# Designing a Minibinder for Oxoglutarate Dehydrogenase Inhibitor

A leucine set in a loop of small and polar residues is the landmark of this site on the target, bacterial oxoglutarate dehydrogenase inhibitor. Around it lie arginines, a tyrosine and stretches of loop backbone open to hydrogen bonding.

Target sequence: MSDNNGTPEPQVETTSVFRADLLKEMESSTGTAPASTGAENLPAGSALLVVKRGPNAGARFLLDQPTTTAGRHPESDIFLDDVTVSRRHAEFRINEGEFEVVDVGSLNGTYVNREPRNAQVMQTGDEIQIGKFRLVFLAGPAE

Starting binder, a helical design of 73 residues: SSEFEDYEFDEEDRELMRRLLRELSDEDKRFMAENFKRQAPEGYSAENIEDEEDRRMFFIQREIFRQLGLIDQ

Computed backbone of the complex, before any changes:
Amino acid sequence: MSDNNGTPEPQVETTSVFRADLLKEMESSTGTAPASTGAENLPAGSALLVVKRGPNAGARFLLDQPTTTAGRHPESDIFLDDVTVSRRHAEFRINEGEFEVVDVGSLNGTYVNREPRNAQVMQTGDEIQIGKFRLVFLAGPAE
Amino acid sequence: SSEFEDYEFDEEDRELMRRLLRELSDEDKRFMAENFKRQAPEGYSAENIEDEEDRRMFFIQREIFRQLGLIDQ
Repeated sequence: MSDNNGTPEPQVETTSVFRADLLKEMESSTGTAPASTGAENLPAGSALLVVKRGPNAGARFLLDQPTTTAGRHPESDIFLDDVTVSRRHAEFRINEGEFEVVDVGSLNGTYVNREPRNAQVMQTGDEIQIGKFRLVFLAGPAE
Repeated sequence: SSEFEDYEFDEEDRELMRRLLRELSDEDKRFMAENFKRQAPEGYSAENIEDEEDRRMFFIQREIFRQLGLIDQ
């Protein structure tokens, strides 16, 4: 098997090539190991947000907590570092197996499939726009 | 309706405006201006923005939209 020189983690490997692999998987390729972009290997009751366009295209964020914050504030769970994103922009909430995006008073609004929403229960394939970032929502297995 | 006071822009603000004008697509500019117009009648204003950086961005974006003719104010 390939060996590593004391660097501890597949996550380092994952992060360094993550965008390229993810874009390939989104087009038609199979990912390596359980990192499939189809979200089938995610824990039950979790979901994935994938950056579709922008400087971090292919970046992904796991939704596995009751509330996940998104914004330009450095302490945001999803840190979107662009001035078009409010410091506290939106929250992603899990409630009874549903995933909801909630705009929390952002300057530029939160859009789901090009429609402004104060709150919206998301479905797999929905596109969420926060400032100049476009994200795709992918639900994992149901609980 | 009441007049609001003009925000004073320093050189860093003007640099940021120039950068945003270069980097935002025309679609993004219209999208953001439409959102700005949607929120203003509902009371979204600089005085209600507590975060200083968000308030700065409110004024910068408003001025960009005004210069582009996307809003009247």

All structures and binding outcomes here come from computation, not from measurement. Each round changes the current lead, meaning the best design so far.

## Helix 3 and the target's loops

Problem 1. Following D54P, how does the binder compare with the starting design?

Solution. It is predicted to bind far worse. The binder's Asp54, in helix 3, forms a salt bridge with target Arg72, rests against Ser86 and Arg87, and hydrogen-bonds to the Arg87 backbone. The variant cannot be placed reliably on the target. Proline offers neither the charge nor the side-chain hydrogen bond, and it may also distort the helix.

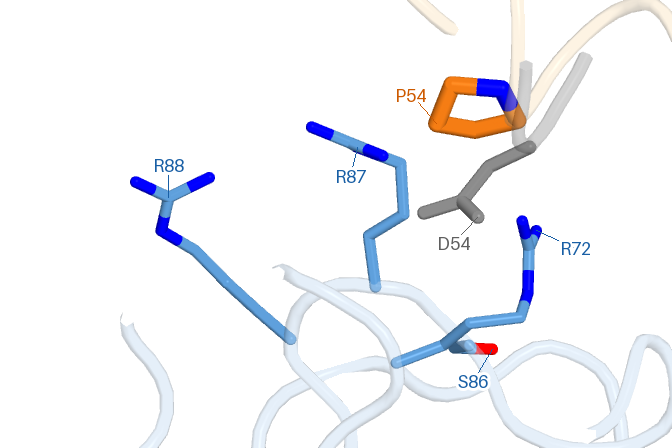
D54P laid onto the earlier design's pose, with the old side chain gray, the new one orange, and target Arg72, Ser86, Arg87 and Arg88 blue. Dashes in these pictures mark polar contacts in a single prediction; a bond that most other predictions lack is treated as absent in the text.

Problem 2. In what direction, if any, does F58E move binding?

Solution. Steeply downward, in the prediction. The binder's Phe58, also in helix 3, lies against target Leu107, the landmark leucine. With glutamate, no dependable binding arrangement emerges, probably because a charged group is a poor partner for a nonpolar side chain.

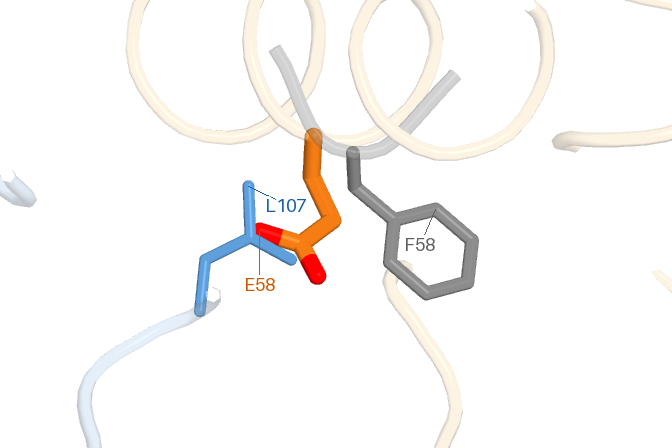
F58E laid onto the earlier design's pose, beside target Leu107.

Problem 3. What does D54G do to the binder's affinity?

Solution. It greatly lowers predicted affinity, and the binder's placement becomes uncertain. Glycine has no side chain to reach target Arg72 or the Arg87 backbone. Like proline, it also tends to destabilize helices, so lost contacts and lost structure may both contribute.

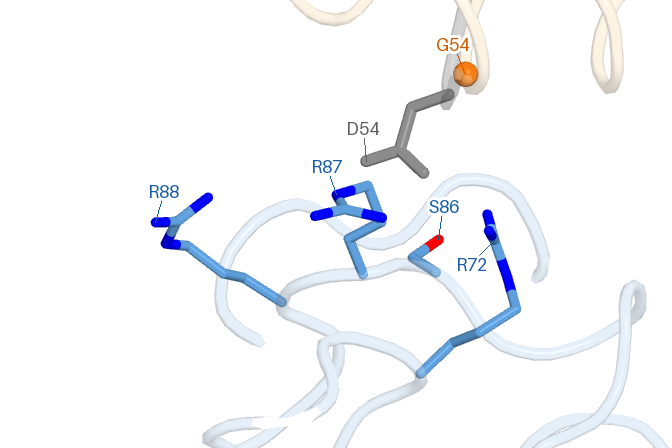
D54G with target Arg72, Ser86, Arg87 and Arg88.

## Helix 2 around target Asn108

Problem 4. Does N35S+Y44S affect how the binder binds?

Solution. It seems to: modelled binding weakens. The binder's Asn35, in helix 2, hydrogen-bonds to the backbone of target Leu107 and Asn108 and touches Asn108 and Tyr111. Tyr44, in a binder loop, bonds to the target's Gly105 backbone and covers Ser106 and Leu107. The serines may be too short for these jobs, but the variant has no trustworthy pose and their effects cannot be separated.

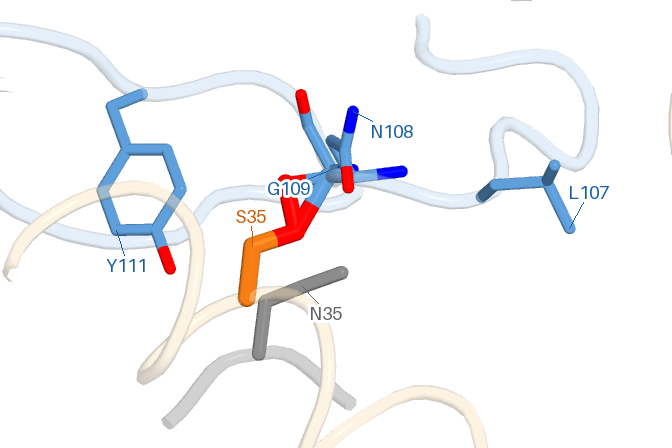
N35S with target Leu107, Asn108, Gly109 and Tyr111.

Problem 5. Suppose the budget covers only variants that improve binding. Does M32N qualify?

Solution. It does not; predicted binding falls sharply. The binder's Met32, in helix 2, nestles against target Thr84 and Asn108, whereas the variant finds no convincing fit. Shorter and more polar, asparagine probably cannot supply the same packing.

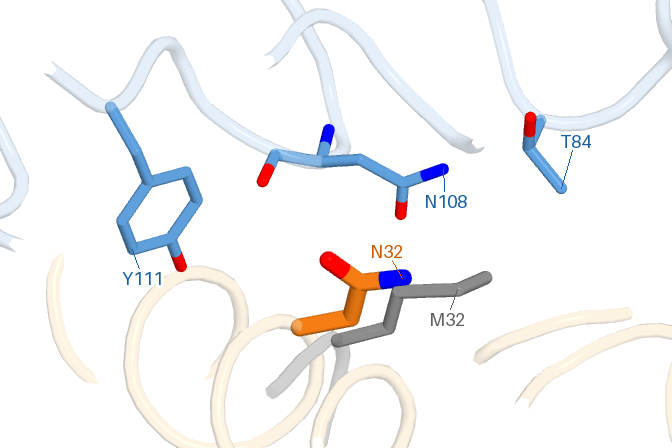
M32N with target Thr84, Asn108 and Tyr111.

Problem 6. Following F31M, how does the binder compare with the current lead, still the starting design?

Solution. It is predicted to bind far better and becomes the current lead. The binder's Phe31, in helix 2, contacts target Tyr111 and Gln129. Met31 stays against Tyr111 and adds a backbone hydrogen bond to it.

Elsewhere, binder Asp28 gains a hydrogen bond to target Gln129, and binder Glu23 gains a salt bridge to target Lys132 while approaching the like-charged Asp82. Binder Asn35 loses its contact with target Tyr111. These scattered shifts suggest that flexible methionine lets the binder settle in a way the rigid ring does not.

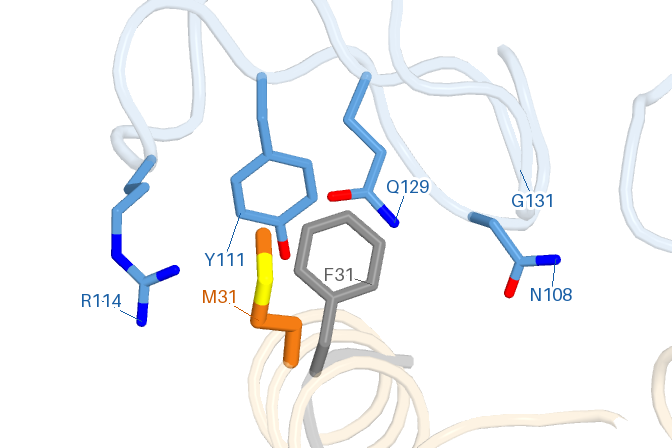
F31M with target Asn108, Tyr111, Arg114, Gln129 and Gly131.

## Helix 1 and the binder loop

Problem 7. Which way, if at all, does L16E move binding?

Solution. Predicted binding stays about level, and the change is not kept. In the current lead, Leu16 of helix 1 leans on target Val83, and Glu16 does the same. Glutamate's methylene groups may be enough for this contact.

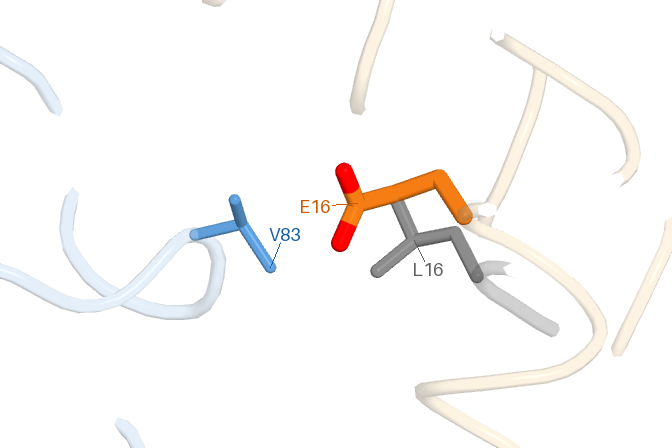
L16E with target Val83.

Problem 8. What does R19L+Y44W do to affinity?

Solution. It lowers computed affinity by a wide margin. The binder's Arg19, in helix 1, only grazes target Val83, and Leu19 makes no lasting contact. In the current lead, Tyr44 covers target Ser106 and Leu107 and hydrogen-bonds to the Leu107 backbone; Trp44 keeps only the Leu107 packing. Binder Glu23 also ceases to sit near target Asp82. Losing the tyrosine hydroxyl is a plausible cause, though neither change is tested alone.

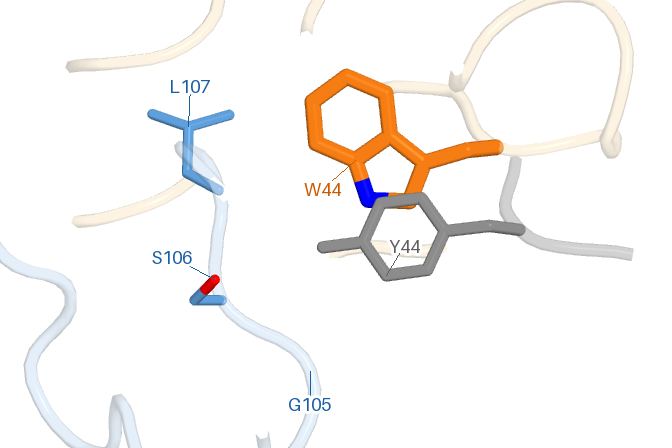
Y44W with target Gly105, Ser106 and Leu107.

## Polar side chains and packing on helices 2 and 3

Problem 9. Does R38Y have any effect on binding?

Solution. It appears to: predicted binding weakens. The binder's Arg38, in helix 2, rests on target Pro116, while Tyr38 finds no consistent partner. A long, flexible side chain may reach the proline where a stiff ring cannot.

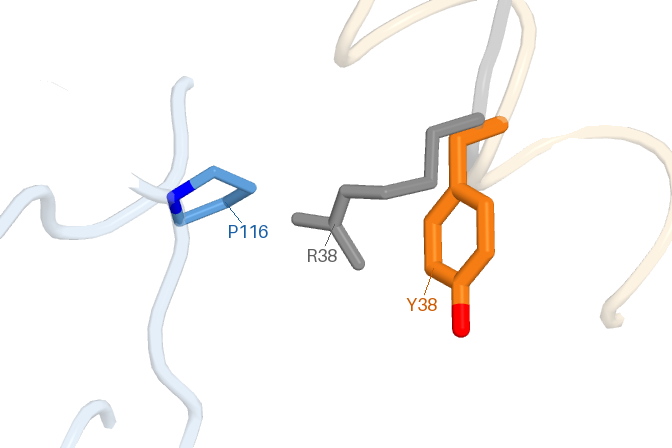
R38Y with target Pro116.

Problem 10. If only stronger binders are worth making, does N35D qualify?

Solution. No; modelled binding drops steeply, and the complex has no reliable arrangement. The binder's Asn35 hydrogen-bonds to the backbone of target Leu107 and Asn108. Aspartate has nearly the same shape but replaces the amide's hydrogen-bond donor with a negative charge, which likely suits backbone carbonyls poorly.

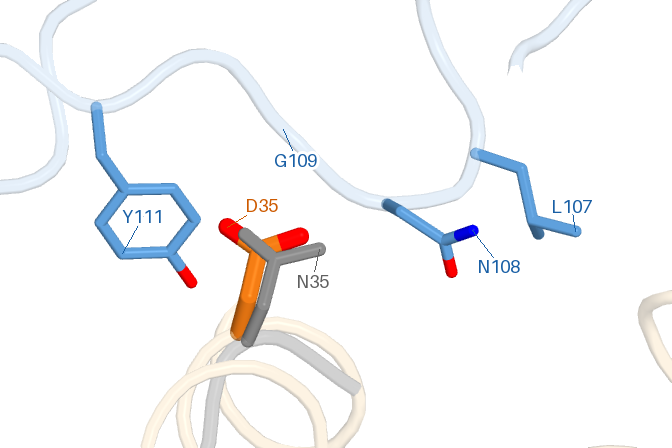
N35D with target Leu107, Asn108, Gly109 and Tyr111.

Problem 11. With E53Q+D54M, how does the binder compare with the current lead?

Solution. It is expected to bind worse. In helix 3, binder Glu53 forms a salt bridge with target Arg72, which Gln53 merely brushes. Binder Asp54 touches target Ser86 and bonds to the Arg87 backbone, whereas Met54 lies against target Ser106 and Leu107. Binder Asp51 also loses its packing and salt bridge with target Arg87. The new packing apparently cannot repay the polar contacts lost by the pair.

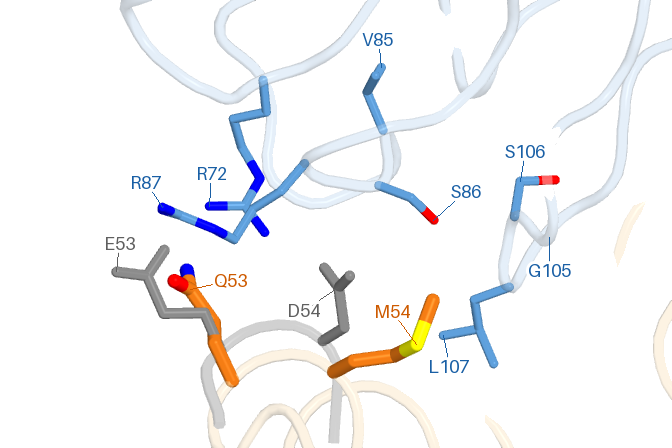
E53Q+D54M with target Arg72, Ser86, Arg87, Ser106 and Leu107 among the residues drawn.

Problem 12. In what direction, if any, does R38I shift binding?

Solution. Downward, as computed. The contact between binder Arg38 and target Pro116 disappears, and Ile38 makes no stable replacement. A branched side chain thus fares like the aromatic one, suggesting that reach and flexibility matter more here than hydrophobicity.

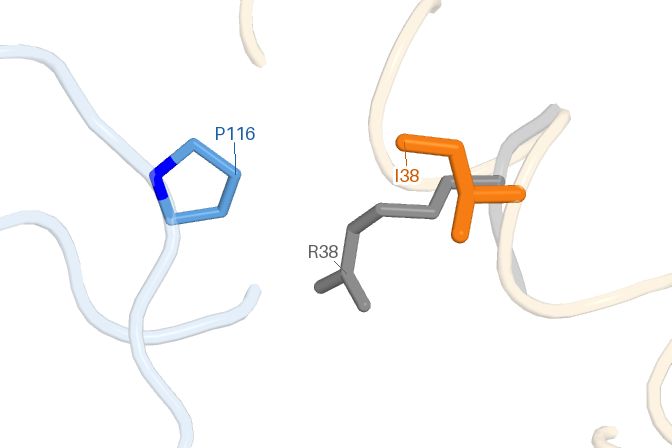
R38I with target Pro116.

Problem 13. What does M32G do to affinity?

Solution. It lowers predicted affinity drastically. In the current lead, Met32 fits against target Thr84, Asn108 and Gly131. Glycine removes that side chain, leaving the binder's position in doubt. As with asparagine, missing nonpolar bulk is a likely cause, perhaps compounded by a looser helix.

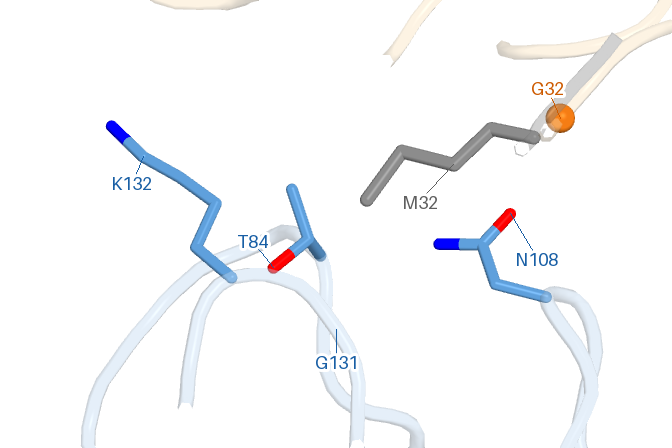
M32G with target Thr84, Asn108, Gly131 and Lys132.

## The surface around target Gln129 and Arg114

Problem 14. Does D28L affect how the binder holds the target?

Solution. It seems to: predicted binding improves, and this variant becomes the current lead. The binder's Asp28, in helix 2, has a salt bridge with target Arg53 and a hydrogen bond to Gln129. Leu28 instead packs against target Gly131 and Lys132. Binder Glu27 loses a salt bridge with target Arg134, and binder Met32 loses contact with target Gly131.

Leucine against lysine's hydrocarbon stem may be worth more than polar links that compete with water. Binder Glu23 also no longer crowds the like-charged target Asp82, which may help.

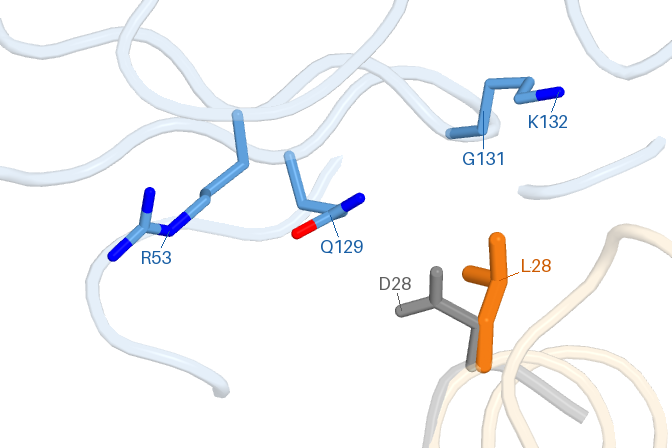
D28L with target Arg53, Gln129, Gly131 and Lys132.

Problem 15. On a budget reserved for gains in binding, does E27Y qualify?

Solution. It does not; predicted binding is about flat, so the current lead stands. The binder's Glu27, in helix 2, forms a salt bridge with target Arg114, while Tyr27 only skims target Arg114 and Arg134. Binder Leu24 also loses contact with target Thr84. The salt bridge appears to add little.

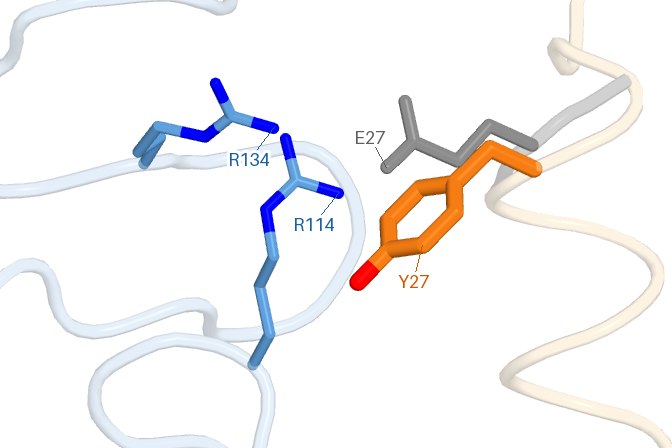
E27Y with target Arg114 and Arg134.

Problem 16. Following R18E+M32F, how does the binder compare with the current lead?

Solution. It is predicted to bind better, and both changes are carried forward. Binder position 18, in helix 1, has no persistent target contact as either residue. Met32, in this lead, touches only target Asn108, whereas Phe32 spans target Thr84, Asn108, Tyr111 and Gly131. Binder Leu28 also gains contact with target Gln129. The broad ring plausibly fills the space better, consistent with the losses for smaller residues, but a contribution from R18E cannot be excluded.

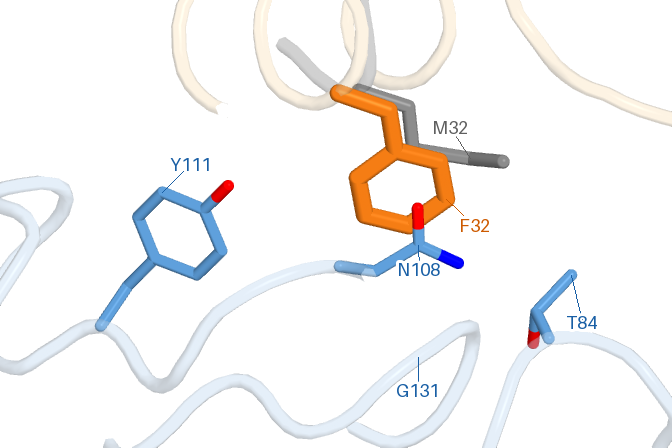
M32F with target Thr84, Asn108, Tyr111 and Gly131.

Problem 17. Which way, if at all, does E27S+F58Y move binding?

Solution. Neither way to speak of, in the prediction, and the pair is not kept. Binder Ser27 gives up glutamate's packing and salt bridge with target Arg114. Binder Tyr58 lies against target Leu107 as phenylalanine does, and binder Glu53 gains packing and a salt bridge with target Arg87. Keeping a ring at position 58 seems sufficient, although opposing effects could be cancelling.

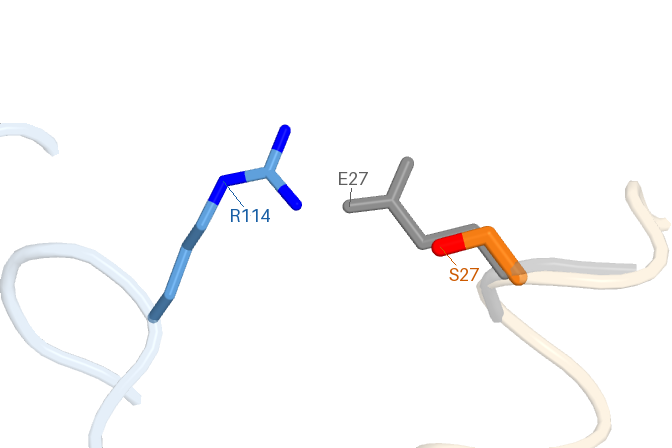
E27S with target Arg114.

## The whole interface

The best design is the lead from round 16, carrying R18E+D28L+F31M+M32F. It is predicted to bind far better than the start, and its interface is modelled with confidence.

Final sequence: SSEFEDYEFDEEDRELMERLLRELSDELKRMFAENFKRQAPEGYSAENIEDEEDRRMFFIQREIFRQLGLIDQ

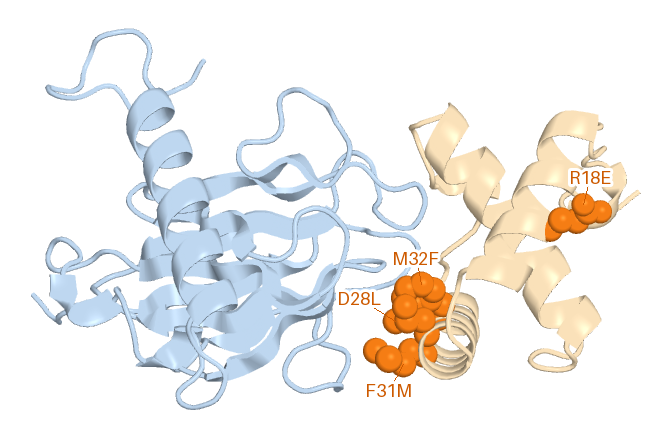
The final complex, with the target pale blue, the binder pale orange, and side chains that differ from the start as orange spheres.

The predictions favor a nonpolar patch on the binder's helix 2: Leu28 against target Gln129 and Lys132, flexible Met31 against target Tyr111, and a bulky residue such as Phe32 over target Thr84 and Asn108. Around target Leu107, they favor an aromatic ring at binder position 58 and hydrogen bonds to the loop backbone from the binder's Asn35 and probably Tyr44. Binder Gln39 and Gln61 also bond to this loop but are untested. The binder's long Arg38 suits target Pro116, and its acidic Asp51, Glu53 and Asp54 complement target Arg72 and Arg87.

Binder positions 16 and 27 look tolerant of the changes tried. The predictions argue against small or polar residues at 32, a negative charge at 35 or 58, tyrosine or isoleucine at 38, helix breakers at 54, and removing the acids at 53 and 54 together.